Interviewer: The target is RNA polymerase subunit sigma-24 from Lewinellaceae, possibly just one domain of it.

Target sequence: MEQKPVSYTDEELVSLYTKKHNRRALGTLFQRYSHLVLGLCLDYLKNREDARDAVMDIFEKVARKLPDHPVDQFRPWLFFVSRNHCIDILRKQLKKASAEFSEGLFVESAGADRPIDKEERRIELLSEALSSLKPHQRDCITLFYLKGHSYDQVAQQTGYSEKEVKSYLQNGRRNLQNILTRLEHERAK

Starting minibinder: SLQAIIFLAQLALYRMDLGPEERRELFREFMREVRENPGGDLDEMVDRFMERVRRAREERERREQ

Designer: All the structures and binding outcomes here are computational estimates, and none has been measured.

Interviewer: The first mutant carries R57Y, in the binder's third helix. How does it fare?

Designer: Predicted binding is essentially unchanged, so the starting design remains the baseline. R57 hydrogen-bonds to the backbone of target K147 and G148, while tyrosine finds no steady partner. New contacts appear elsewhere, including binder L8 against target L126. Either the arginine's bonds contribute little or these gains offset their loss.

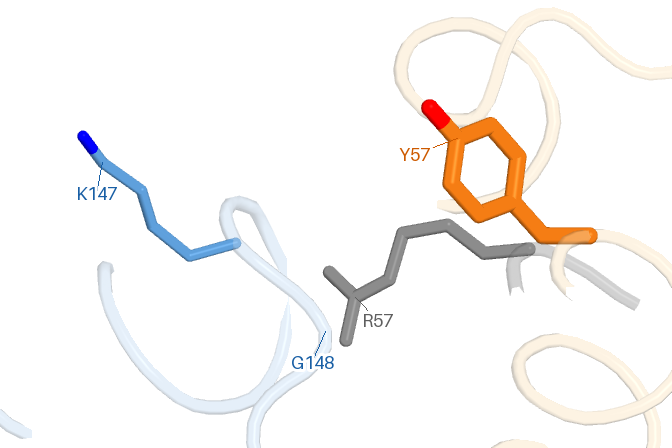
R57Y beside target K147 and G148, with the old side chain gray, the new one orange and target residues blue. Dashes in these pictures mark polar contacts in a single prediction; a bond that most other predictions lack is treated as absent in the text.

Interviewer: What about L8R in the first helix, with D43A and R54L in the third?

Designer: That mutant is predicted to bind far more weakly and has no reliable pose. In the baseline, L8 nestles against target Y145, R173 and L176. D43 hydrogen-bonds to target Q170 and forms a salt bridge with R173. R54 lies along target G148, H149 and S150, bonding to the H149 backbone. Putting a charge in a greasy site and removing those polar bonds could each hurt, but their effects can't be separated here.

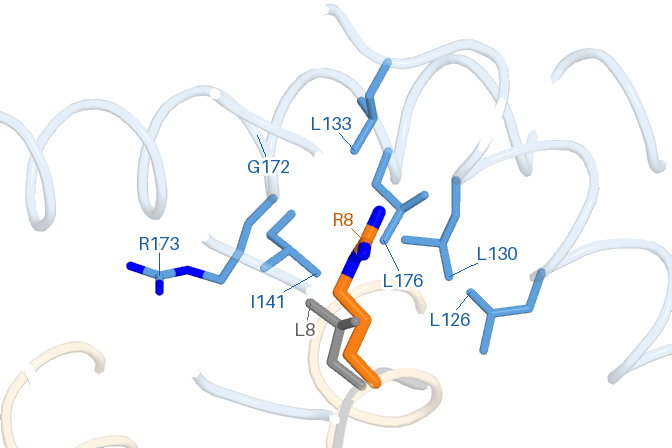
L8R overlaid on the baseline pose, near target L126, I141, R173 and L176.

Interviewer: And R35K, in the second helix?

Designer: It makes no real difference to predicted binding, and the baseline stays. Lysine rests on target L94 just as arginine does, probably because both offer a long hydrocarbon stem. A salt bridge also appears between binder R23 and target E108, without evident benefit.

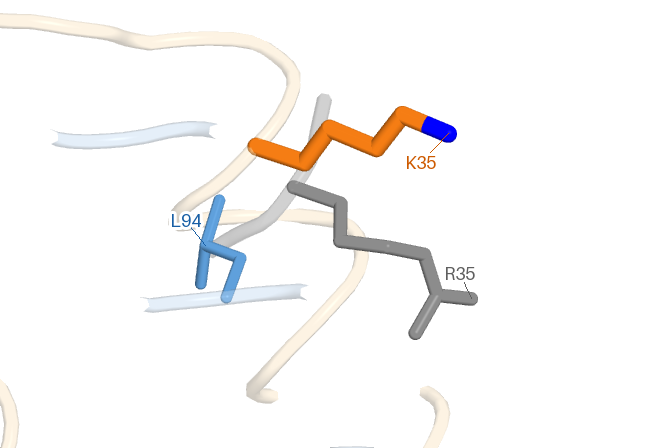
R35K next to target L94.

Interviewer: What happens with D43S and D47S together?

Designer: Predicted binding is sharply reduced, and the mutant can't be placed on the target with confidence. Serine is short and neutral, so it can't replace the salt bridge from D43 to target R173. Since D47 only grazes target Y151, I suspect position 43 more, though neither change is tested alone.

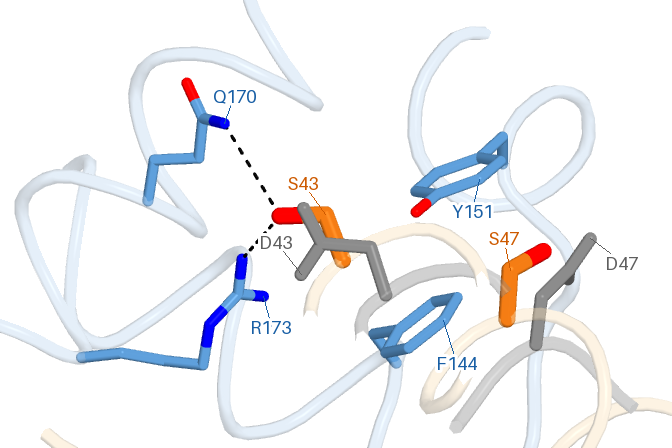
D43S and D47S with target F144, Y151, Q170 and R173.

Interviewer: How does R54F do by itself?

Designer: It is expected to be a weaker binder, with an uncertain pose, so we keep the starting design. Phenylalanine has bulk, but its ring can't donate the hydrogen bond that arginine gives to the backbone of target H149. I infer that this loop wants more than a hydrophobic surface.

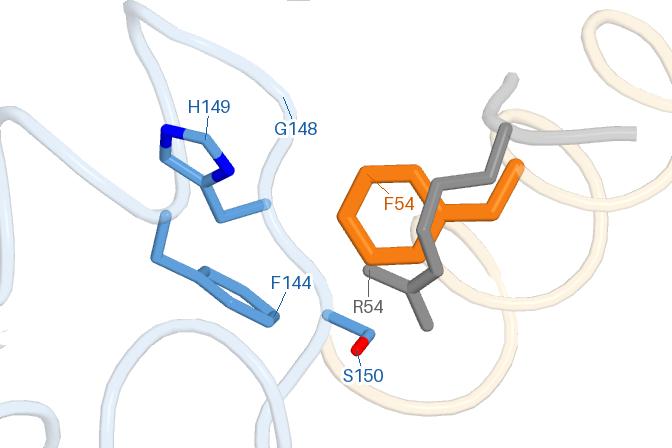
R54F beside target F144, G148, H149 and S150.

Interviewer: Next is I6A, in the first helix, paired with D47N.

Designer: This mutant is predicted to bind more tightly and becomes the baseline. Alanine gives up the contact I6 makes with target A97, while N47 settles against target Y151, which aspartate hardly reaches. The pose shifts too. Binder F7 and L11 now meet target L94, and Y14 meets target K96, while F7 and Q10 leave target R122 and R35 leaves L94. A neutral amide may suit the tyrosine ring better, or the smaller alanine may let the helix reseat. Neither change can take sole credit.

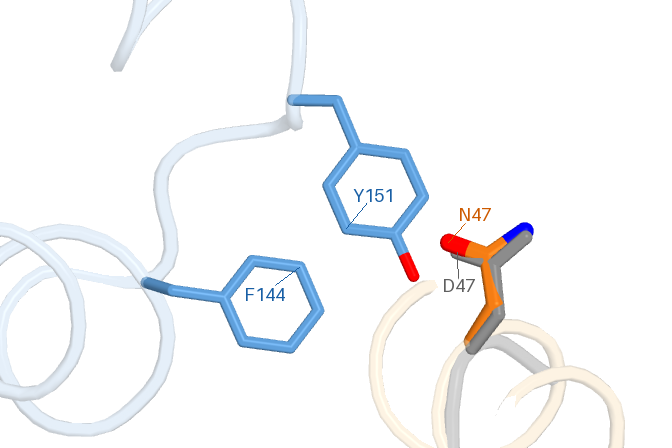
D47N near target F144 and Y151, with the old binder overlaid on the new pose.

Interviewer: On that background, what do Q10D, R54H and R57V do?

Designer: They are predicted to impair binding severely, leaving no trustworthy pose. Q10 lies against target F101, where a short, charged aspartate seems a poor fit. Histidine probably lacks the reach of R54, and the valine side chain can't reproduce the bonds from R57 to the target backbone. Tyrosine is tolerated at 57 in the starting design, which points toward the other changes without settling it.

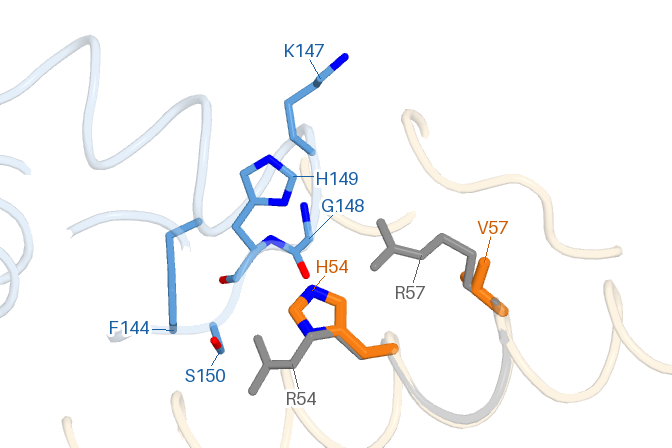
R54H and R57V overlaid on the baseline pose, along target F144 and K147 through S150.

Interviewer: What about M16V in the first helix and R24V in the second?

Designer: The pair is inferior by the score, so it isn't kept. M16 reaches target K147 and G148, and the shorter valine loses that hold. V24 still touches target F101, as arginine does. Binder R15 gains a hydrogen bond to target Q93, and R23 a contact with target E100, but these don't compensate. Losing methionine's reach is a plausible cause, although it isn't isolated.

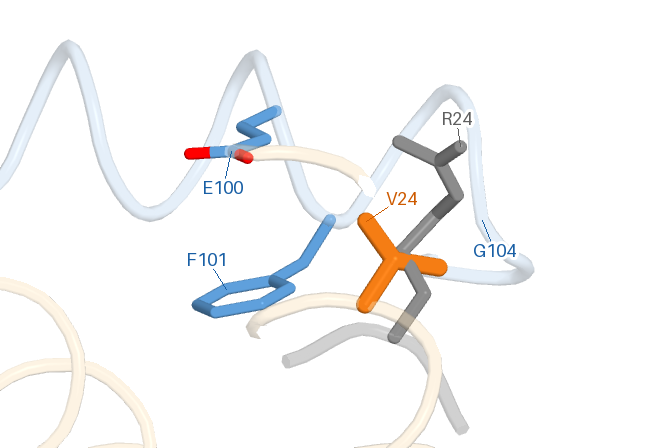
R24V with target E100, F101 and G104.

Interviewer: Back at position 54, how does R54Q fare?

Designer: Predicted binding falls steeply, and no convincing pose emerges. Glutamine can donate hydrogen bonds, but it is shorter than arginine and uncharged. Taken with R54F, this suggests that the target's G148 to S150 stretch favors arginine's combination of length, charge and bonding geometry. Arginine stays.

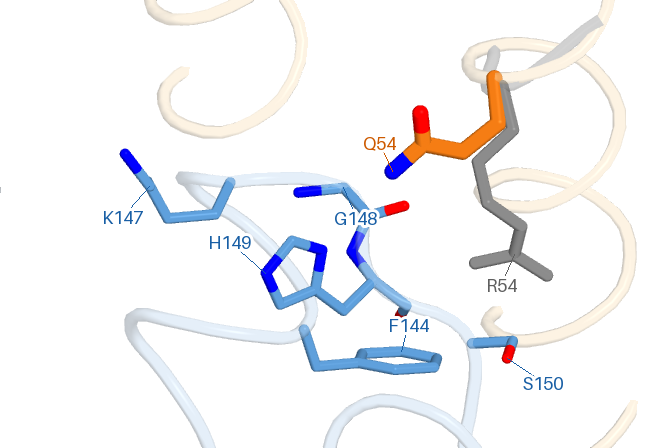
R54Q overlaid on the baseline pose, beside target F144 and K147 through S150.

Interviewer: Then comes a change in each helix: I5V, P20L and L42Q.

Designer: The result is expected to be a much weaker binder. I5 leans on target R173, which valine scarcely reaches. P20 and L42 only brush target E100 and R173, respectively, and their replacements make no lasting contact. The pose moves, costing binder R15 its hydrogen bond to the backbone of target L45, and M16 its contact with target K147. The direct losses look too small to explain so large a drop, so the shift may matter more.

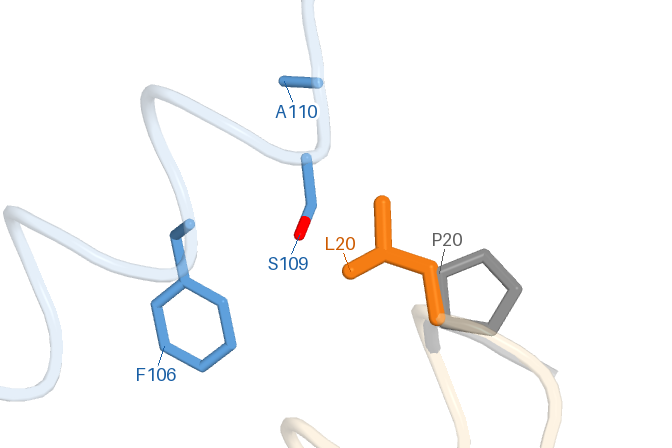
P20L near target F106, S109 and A110, with the old binder overlaid on the new pose.

Interviewer: And L8F with P20K?

Designer: This one is far inferior by the score, and its placement is unreliable. Phenylalanine keeps position 8 hydrophobic, but its rigid ring may crowd the space leucine fills among target Y145, R173 and L176. P20 has little contact to lose, though replacing a proline could alter the start of the second helix. Either change could be responsible.

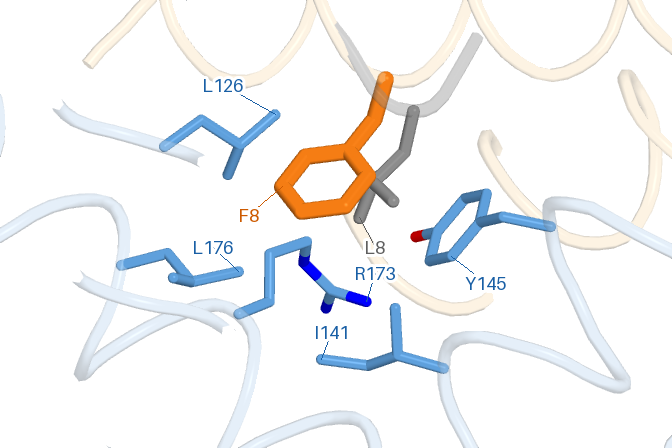
L8F among target L126, I141, Y145, R173 and L176.

Interviewer: What does F7L do, in the first helix?

Designer: It is predicted to improve binding, and it joins I6A and D47N in the baseline. Phenylalanine contacts target L94 and L126, whereas leucine keeps L126 and trades L94 for R122. Binder I5 gains target Y145, and L11 and R15 gain target Q93. In exchange, binder L8, M16 and R24 lose target R173, K147 and F101, respectively. This change stands alone, so it earns the credit, perhaps because a smaller, more flexible hydrophobic side chain seats the helix better.

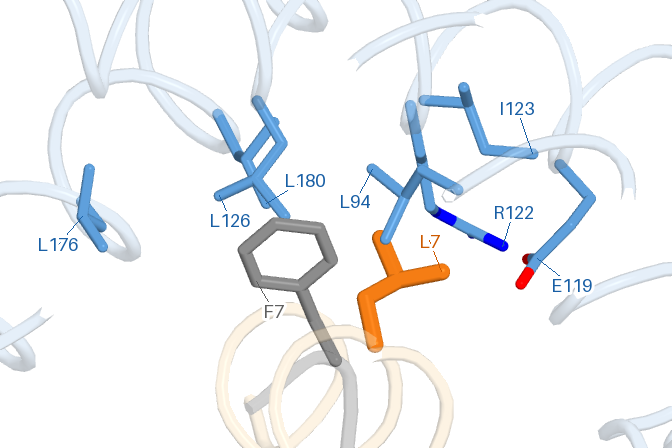
F7L among target L94, R122, I123, L126 and L180.

Interviewer: How about Q10D, R23A and R54K?

Designer: Predicted binding is greatly reduced, with no dependable pose. Aspartate again replaces the glutamine against target F101. Alanine removes both the salt bridge from R23 to target E100 and its contact with F101. Lysine keeps the positive charge at 54 but lacks arginine's flat, hydrogen-bonding tip. That fits a preference for arginine, although the accompanying changes prevent a verdict on lysine itself.

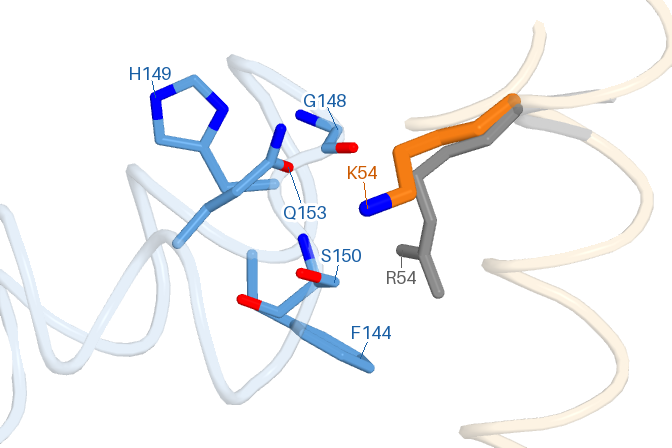
R54K overlaid on the baseline pose, near target F144, G148, H149, S150 and Q153.

Interviewer: What is the effect of A12N, in the first helix?

Designer: The mutant is predicted to bind more weakly, so alanine stays. A12 sits against target Y145, and asparagine forms a hydrogen bond to that residue's backbone. However, binder I5 loses target R173, M50 loses Y145, and R54 loses G148. The larger side chain seems to buy its bond at the cost of the surrounding packing.

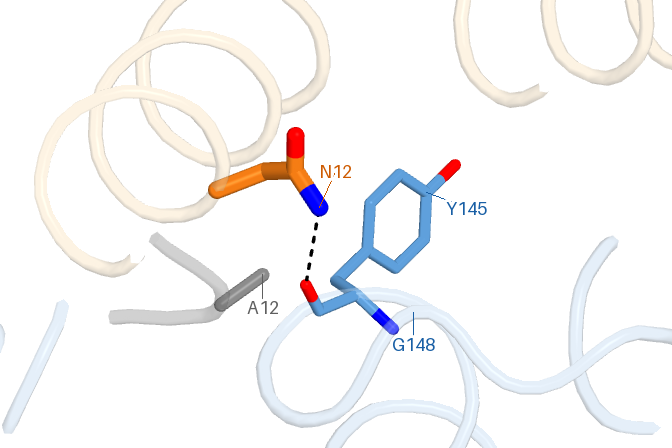
A12N beside target Y145 and G148.

Interviewer: What about Q3S and D17G in the binder's loops, with R15E in the first helix?

Designer: Predicted binding is improved, and this mutant becomes the baseline. Q3 rests on target R122, while serine only skims target Q177. Binder L2 now packs against target R122 and E184, and its backbone hydrogen-bonds to Q177. E15 keeps arginine's contact with target L146 but loses its bonds to target Q93 and the backbone of L45 and K46. Position 17 has no stable contact either way. Binder L11, Y14 and R57 also lose their links to target Q93, K96 and G148, respectively. A smaller residue at 3 may make room for L2, but the changes share the credit.

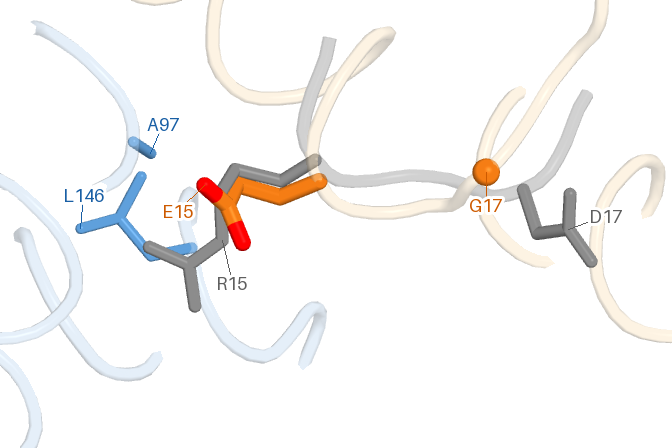
R15E and D17G near target A97 and L146, with the old binder overlaid on the new pose.

Interviewer: And S1R and L2W at the N-terminus, with V46W in the third helix?

Designer: That combination is expected to bind much more weakly, and no pose is credible. S1 hardly meets target E184, but L2 fits against target R122, L125 and E184, with backbone bonds to Q177 and E184. V46 sits against target F144 and Y145. Tryptophan could be too bulky at either site, and the arginine's part is unknown.

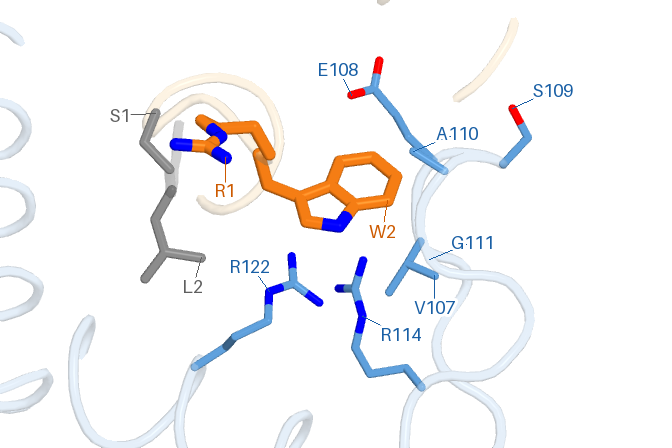
L2W and S1R overlaid on the baseline pose, near target V107 through G111, R114 and R122.

Interviewer: Which design is best overall?

Designer: The one carrying Q3S, I6A, F7L, R15E, D17G and D47N. It is predicted to bind far more tightly than the start, with a confidently modelled interface.

Final sequence: SLSAIALLAQLALYEMGLGPEERRELFREFMREVRENPGGDLDEMVNRFMERVRRAREERERREQ

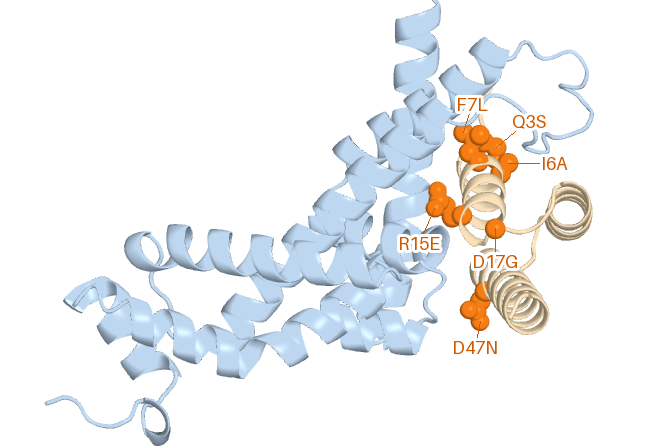
The final complex, with the target pale blue, the binder pale orange and side chains that differ from the start as orange spheres.

Interviewer: So what does this target want from a binder?

Designer: The predictions favor moderately sized hydrophobic side chains near the N-terminus and along the first helix. Binder L2, L7, L8 and L11 cover a surface that includes target L94, R122, L125, L126, Y145, L146 and L176. Small alanines fit at 4, against target L176 and Q177, and at 12, against Y145, while the long M16 reaches target K147 and G148. Binder Y14 and F27 meet target F101 and F106, respectively.

On the third helix, they favor V46 and M50 against target F144 and Y145, an aspartate at 43 for target Q170 and R173, and a neutral asparagine at 47 by target Y151. Position 54 prefers arginine, which still lies on target G148 and S150 in the final model, though its H149 bond is no longer evident. Positions 35 and 57 look more forgiving.

They argue most directly against phenylalanine or glutamine at 54, asparagine at 12, and phenylalanine in place of leucine at 7. Extra bulk at 2, 8 or 46, charge at 8 or 10, and shortening 16 or 43 also look risky, though that evidence comes only from combined changes.